Fitting a minibinder to a Haladaptatus ester cyclase

How can a small protein cover a patch where greasy side chains lie among polar loops? It must bury the former while leaving the loops' backbone groups with hydrogen-bond partners. Here a 90-residue minibinder faces that problem on an ester cyclase from an unclassified Haladaptatus. Every structure and binding outcome below comes from computation, not experiment.

Target: MASKATRPLESNADIVRALWETGTYGDYSLVDQYVADDYVEHSAFESEPIRGRDGFRANIEEMRAAFSDIDLTIEDIFAAGDEVALRWRLNAKHTGDLRGIAPTNKPVEISGIEIDRFEDGKVVEAWNQFDSLGMLQQMGALPDEMGS

Starting binder: GDDDDDDDDDLRAELRALIRRLLMIFGMPPDQIEEVMKEIVEEEGEEAAGNKEKAIAILEKAISFFQANGLPRVFVEYLKEVLEQVKQMQ

Predicted starting complex, target first:
Amino acid sequence: MASKATRPLESNADIVRALWETGTYGDYSLVDQYVADDYVEHSAFESEPIRGRDGFRANIEEMRAAFSDIDLTIEDIFAAGDEVALRWRLNAKHTGDLRGIAPTNKPVEISGIEIDRFEDGKVVEAWNQFDSLGMLQQMGALPDEMGS
Amino acid sequence: GDDDDDDDDDLRAELRALIRRLLMIFGMPPDQIEEVMKEIVEEEGEEAAGNKEKAIAILEKAISFFQANGLPRVFVEYLKEVLEQVKQMQ
Repeated sequence: MASKATRPLESNADIVRALWETGTYGDYSLVDQYVADDYVEHSAFESEPIRGRDGFRANIEEMRAAFSDIDLTIEDIFAAGDEVALRWRLNAKHTGDLRGIAPTNKPVEISGIEIDRFEDGKVVEAWNQFDSLGMLQQMGALPDEMGS
Repeated sequence: GDDDDDDDDDLRAELRALIRRLLMIFGMPPDQIEEVMKEIVEEEGEEAAGNKEKAIAILEKAISFFQANGLPRVFVEYLKEVLEQVKQMQ
């Protein structure tokens, strides 16, 4: 028997952790297996929900195009029923375009919470909140004080 | 002018740029952004207002629009802080 067989991820929390720890660094190998085709992500920072596996990947690619030296920390992760809550922190450097904001080369530290809802071992819906204003201010994209 | 007293025009320009940037980061299409900016800035009731009062009106309309259209609460709170700063200006 080949010793290269991979074990299935055993819990929804394990799945969320694996998706974040691979996807954040550009490894999307788990997406087809663990993200539903009709996935929807709600963020107060977005005008429209992020949709589907393509949307899941594209959202992460936007982050990775804008930021380098990415260092993810998962602070807490909890599962209850069909939901997983995750508290996360990301350290990075703003080295690429972010929605028309030219690279500033400034460091950023961003933290947030995501809730993921599961059906049949796949993430079907997510709610993500993070300090987007703090991020923009750390980058120098929005002033702390008018008239400076 | 010899002094180029455009500080008040600079403030309103800064506010419009700030509001546009928030709408852009939210992901609003450019055509919609310009429609929103027209509504925030172009009101008939501003004909006699001073520059500070015009800046306050821009911010109050932006805050109202953001609240009514479900833009992020942190953007609304940020604009409220900016509004307080503008009210404190000489």

All substitutions are in the binder. Each mutant is made from the running best, initially the starting binder, and compared with it.

Is predicted binding lower or higher after I25W and P72L?

Result: Lower. Binder Ile25 originally rests against target Phe45, Ile101 and Leu136, and Pro72 against target Ala44. The mutant cannot be placed reliably. Tryptophan may be too bulky here, though P72L could also be responsible.

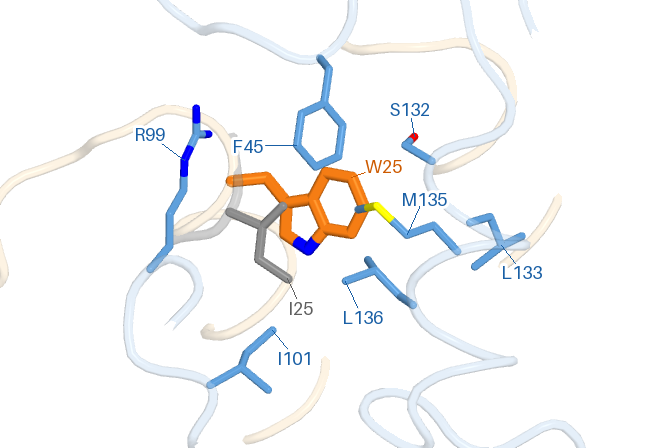
I25W overlaid on the earlier pose, with the old side chain gray, the new one orange, and target residues including Phe45, Ile101 and Leu136 blue. Only one of the repeated predictions is pictured each time, with dashes for its possible hydrogen bonds; only those that persist from model to model count as bonds in the text.

Do L11G and Y78E strengthen predicted binding?

Result: No, it weakens, and the pose is uncertain. Binder Tyr78, in helix 4, covers target Leu133 and Leu142 and hydrogen-bonds to the Pro143 backbone. Charged glutamate probably suits those leucines poorly. Binder Leu11 only grazes target Met146, but glycine could loosen helix 1.

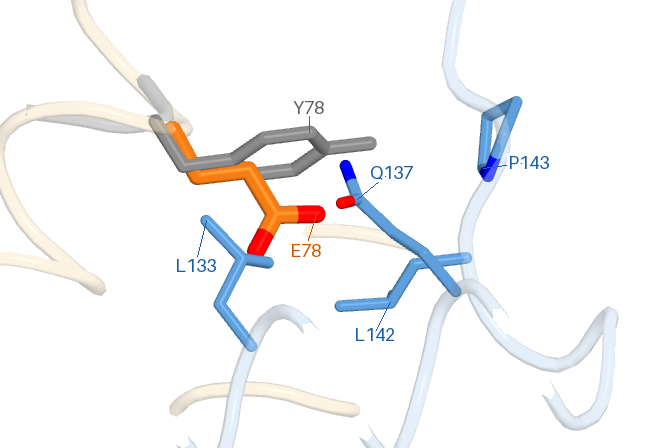
Y78E overlaid on the earlier pose, near target Leu133, Leu142 and Pro143.

True or false: L11D and I25L would cost the binder some predicted binding.

Result: True, binding is lost in the model, and no dependable pose emerges. Leucine branches differently from isoleucine and may fit target Phe45 and Leu136 less well, while aspartate brings charge near target Met146.

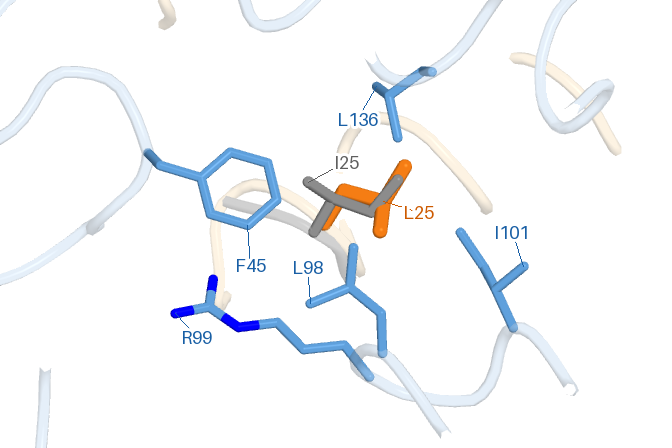
I25L near target Phe45, Ile101 and Leu136.

Is the binder expected to bind worse after I25V and V82W?

Result: No, far better, and both carry forward. Binder Val25 keeps the backbone hydrogen bond to target Arg99 and meets Ser132 and Leu136. Binder Trp82 spans target Pro143 and Met146, where valine reached only Met146. Binder Met24 gains target Gly100, and binder Pro72 and Val74 gain target Phe45, while binder Glu14 and Leu15 leave Met146. Trimming one side chain and enlarging another may seat the helices better.

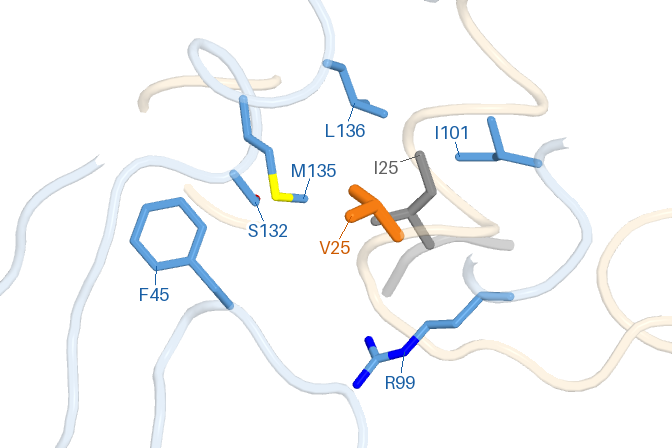
I25V near target Phe45, Arg99, Ser132 and Leu136.

Is computed binding lower or higher after M24R and L71I?

Result: Higher, and both are kept. Binder Arg24 lies along target Arg99 as well as Gly100, plausibly using its long hydrocarbon stem. Binder Ile71 brushes target Ser47, where leucine had no lasting contact. Binder Val25 trades target Ser132 for Phase45, and the hydrogen bonds to target Ser47 rearrange.

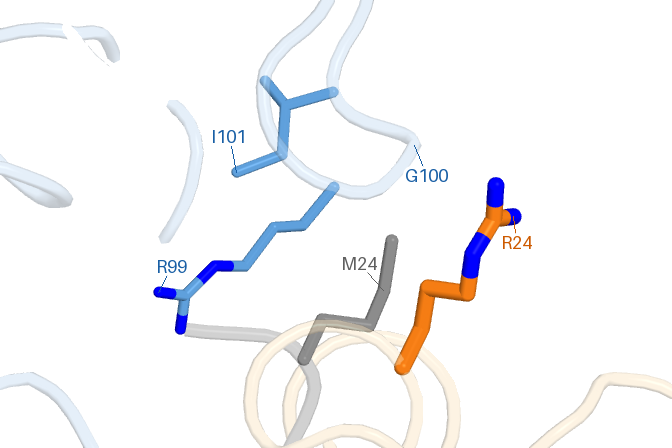
M24R beside target Arg99, Gly100 and Ile101.

Do P72I and Q85M strengthen modelled binding?

Result: No, it gets much weaker, with no trustworthy pose. In the running best, binder Pro72 meets target Glu46 and binder Gln85 meets target Met146. Proline's rigid ring may shape its loop, which would also fit the earlier P72L loss.

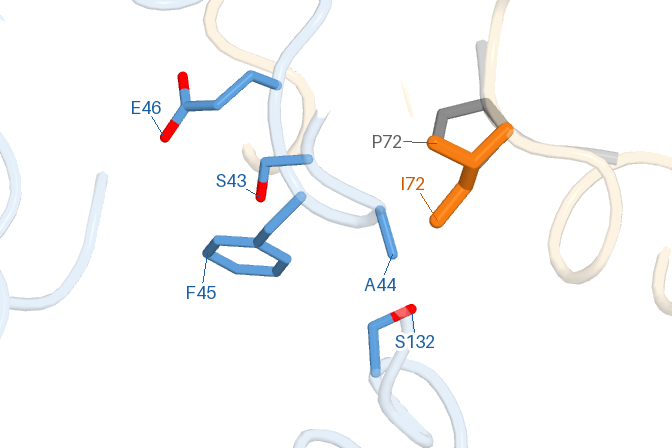
P72I near target Ala44, Phe45 and Glu46.

True or false: V25R and G70N would reduce predicted binding.

Result: True, by a wide margin, and the complex is unresolved. Binder Val25 nestles against target Phe45 and Arg99, where arginine would probably bring crowding and charge repulsion. Binder Gly70 only skims target Glu46 and Ser47, but may help its loop turn.

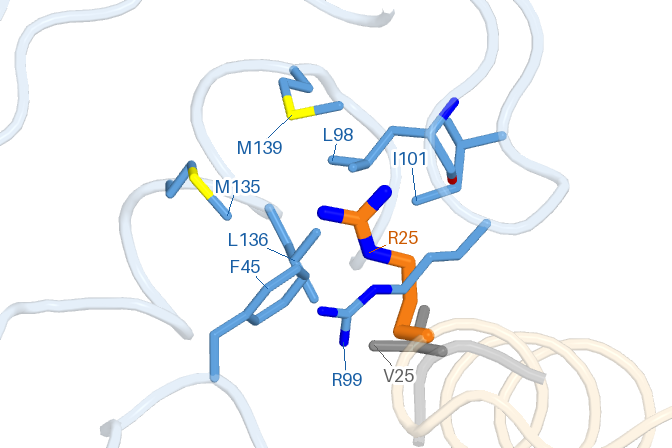
V25R overlaid on the earlier pose, near target Phe45, Arg99 and Leu136.

Is the binder predicted to bind worse after L18Y and R24Y?

Result: Yes, worse. Binder Tyr18 keeps leucine's contact with target Leu142 and adds Ala141 and Pro143, while binder Tyr24 retains target Arg99 and Gly100. These contacts do not explain the loss.

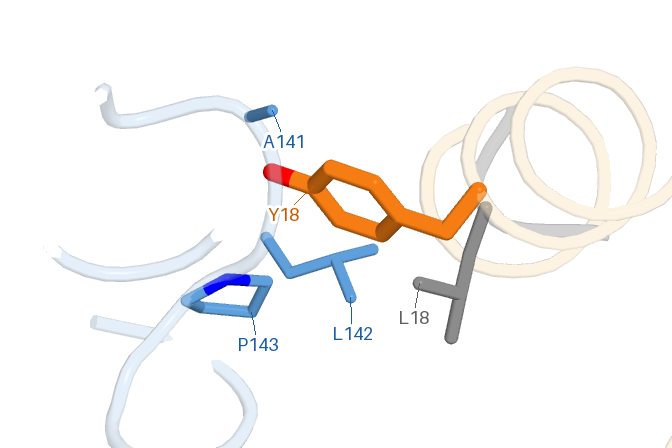
L18Y beside target Ala141, Leu142 and Pro143.

Is expected binding lower or higher after R21M and F26K?

Result: Far lower, without a credible pose. Binder Arg21 lies against target Ile101, Ala141 and Leu142 and hydrogen-bonds to the Ala141 backbone, which methionine's side chain cannot do. Binder Phe26 covers target Phae45 through Ser47 with a ring that lysine lacks. Either loss could matter.

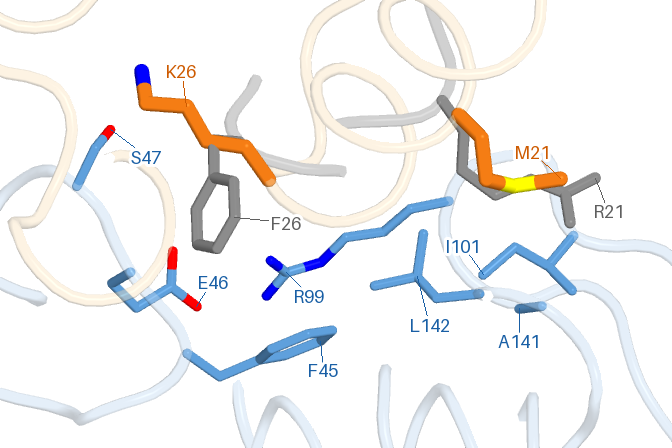
R21M and F26K overlaid on the earlier pose, near target Phe45, Ser47, Ile101 and Ala141.

Does L22K strengthen predicted binding?

Result: No, it weakens greatly, and the binder finds no reliable placement. Binder Leu22 sits against target Leu142. This substitution stands alone, so the loss belongs to it, probably because burying a charge against leucine is costly.

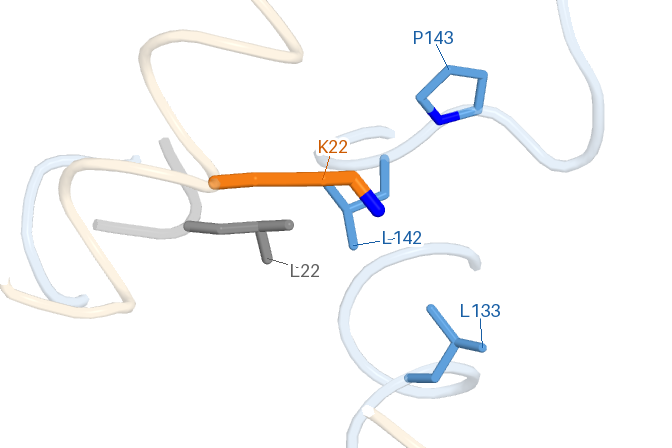
L22K overlaid on the earlier pose, near target Leu133, Leu142 and Pro143.

True or false: E14M and R24H would cost some computed binding.

Result: True, it falls. Binder Met14 loses glutamate's hydrogen bond to the target Gly147 backbone, and binder His24 keeps target Arg99 but drops Gly100. New contacts from binder Trp82 and Gln85 to target Glu145 and Met146 apparently do not compensate.

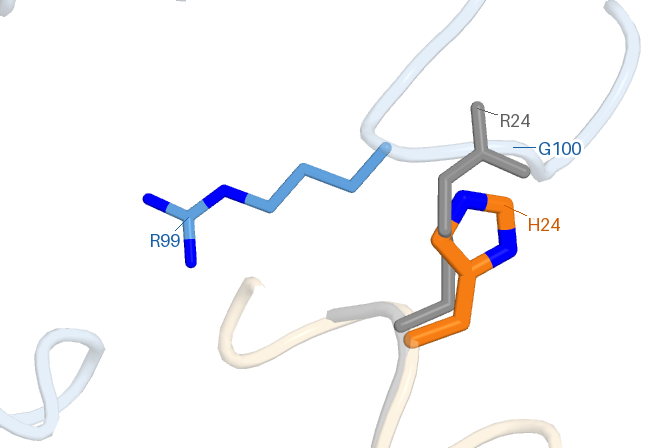
R24H beside target Arg99 and Gly100.

Is the binder expected to bind worse after E14L and I71G?

Result: Yes, far worse. The hydrogen bond to target Gly147 disappears again, and binder Gly71 grazes target Ala44 instead of Ser47. Binder Leu11 and Arg24 lose target Met146 and Gly100, respectively, although other contacts form. Glycine may also slacken the loop.

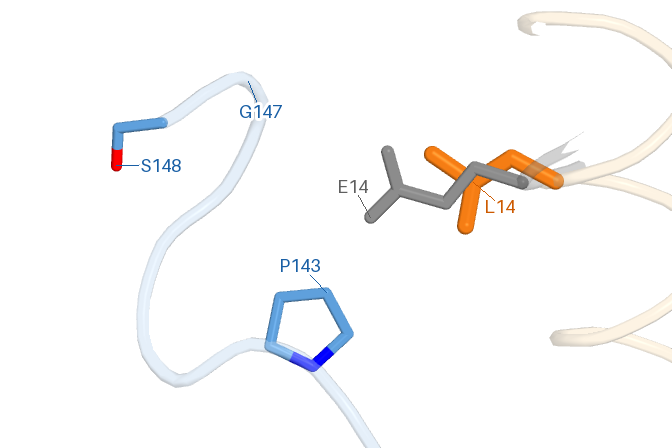
E14L near target Pro143, Gly147 and Ser148.

Is modelled binding lower or higher after L11I and L18M?

Result: Much lower. Binder Met18 still meets target Leu142, but binder Ile11 hardly reaches target Met146, which Leu11 contacts in the running best. Binder Glu14, Arg24 and Pro72 lose target Gly147, Gly100 and Glu46, respectively, suggesting a shift across the interface.

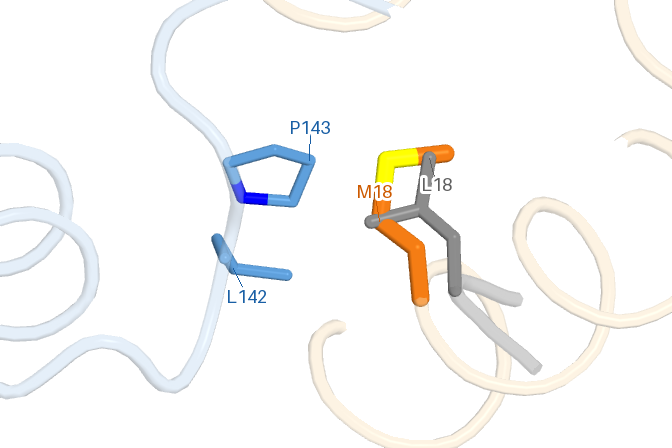
L18M beside target Leu142 and Pro143.

Does L18I strengthen computed binding?

Result: Yes, and it joins the running best. Binder Ile18 keeps target Leu142 and adds Pro143. Tyrosine also reaches Pro143, in a losing mutant, so isoleucine's compact, branched shape may matter more than the contact alone.

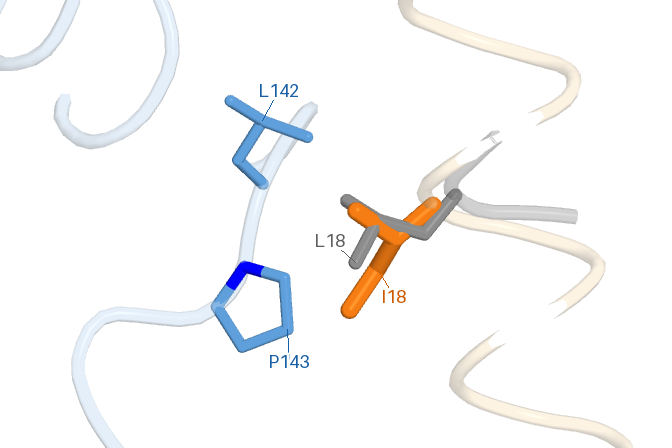
L18I beside target Leu142 and Pro143.

True or false: D7A and D10E would cost some predicted binding.

Result: False; it stays about the same, and neither is kept. Both positions lie near the binder's amino terminus and have no lasting target contact before or after.

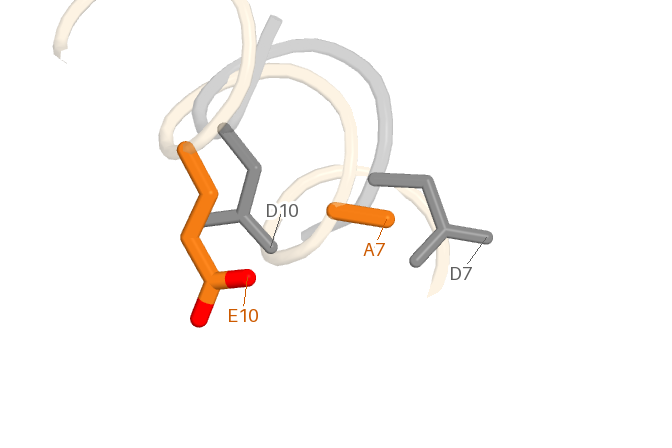
D7A and D10E, with no target residue close enough to draw.

Is the binder predicted to bind worse after F65L and E81R?

Result: No, better, and both are kept. Binder position 65, in helix 3, has no persistent target contact either way. Binder Arg81, in helix 4, just brushes target Leu133, unlike the glutamate it replaces. So small a change leaves the gain unexplained.

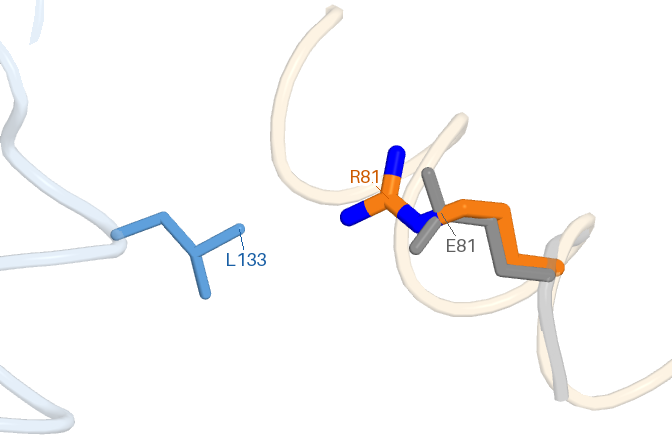
E81R near target Leu133.

This last mutant is the best overall, with predicted binding far better than at the start. It carries L18I, M24R, I25V, F65L, L71I, E81R and V82W.

Final binder: GDDDDDDDDDLRAELRAIIRRLLRVFGMPPDQIEEVMKEIVEEEGEEAAGNKEKAIAILEKAISLFQANGIPRVFVEYLKRWLEQVKQMQ

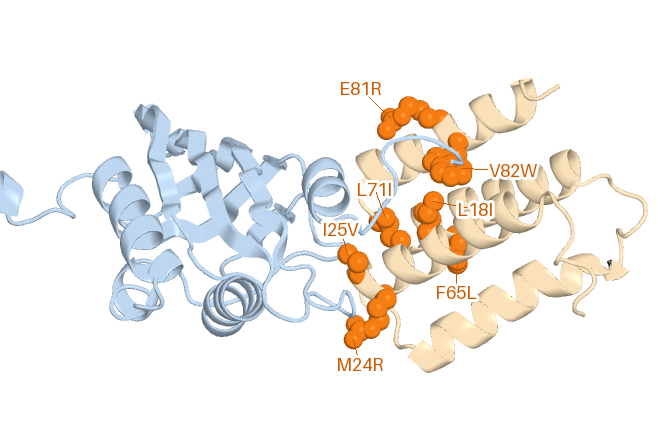
The final complex, with the target pale blue, the binder pale orange and side chains changed from the start as orange spheres.

The predictions favor a largely nonpolar face on binder helices 1 and 4. Binder Ile18, Leu22, Phe75 and Tyr78 gather around target Leu142, while binder Leu11 and the broad Trp82 meet target Met146. Target Phe45 is covered by the binder's small Val25 and aromatic Phe26. The favored designs also keep binder Arg21 and Tyr78 for hydrogen bonds to the target backbone, along with Glu14, Arg24 and loop Pro72.

The models disfavor charge at binder position 22, and probably charge at 25, 26 and 78 or extra bulk at 25. Only L18I and L22K are tested alone, so the firmest predicted preferences are for isoleucine at 18 and against lysine at 22.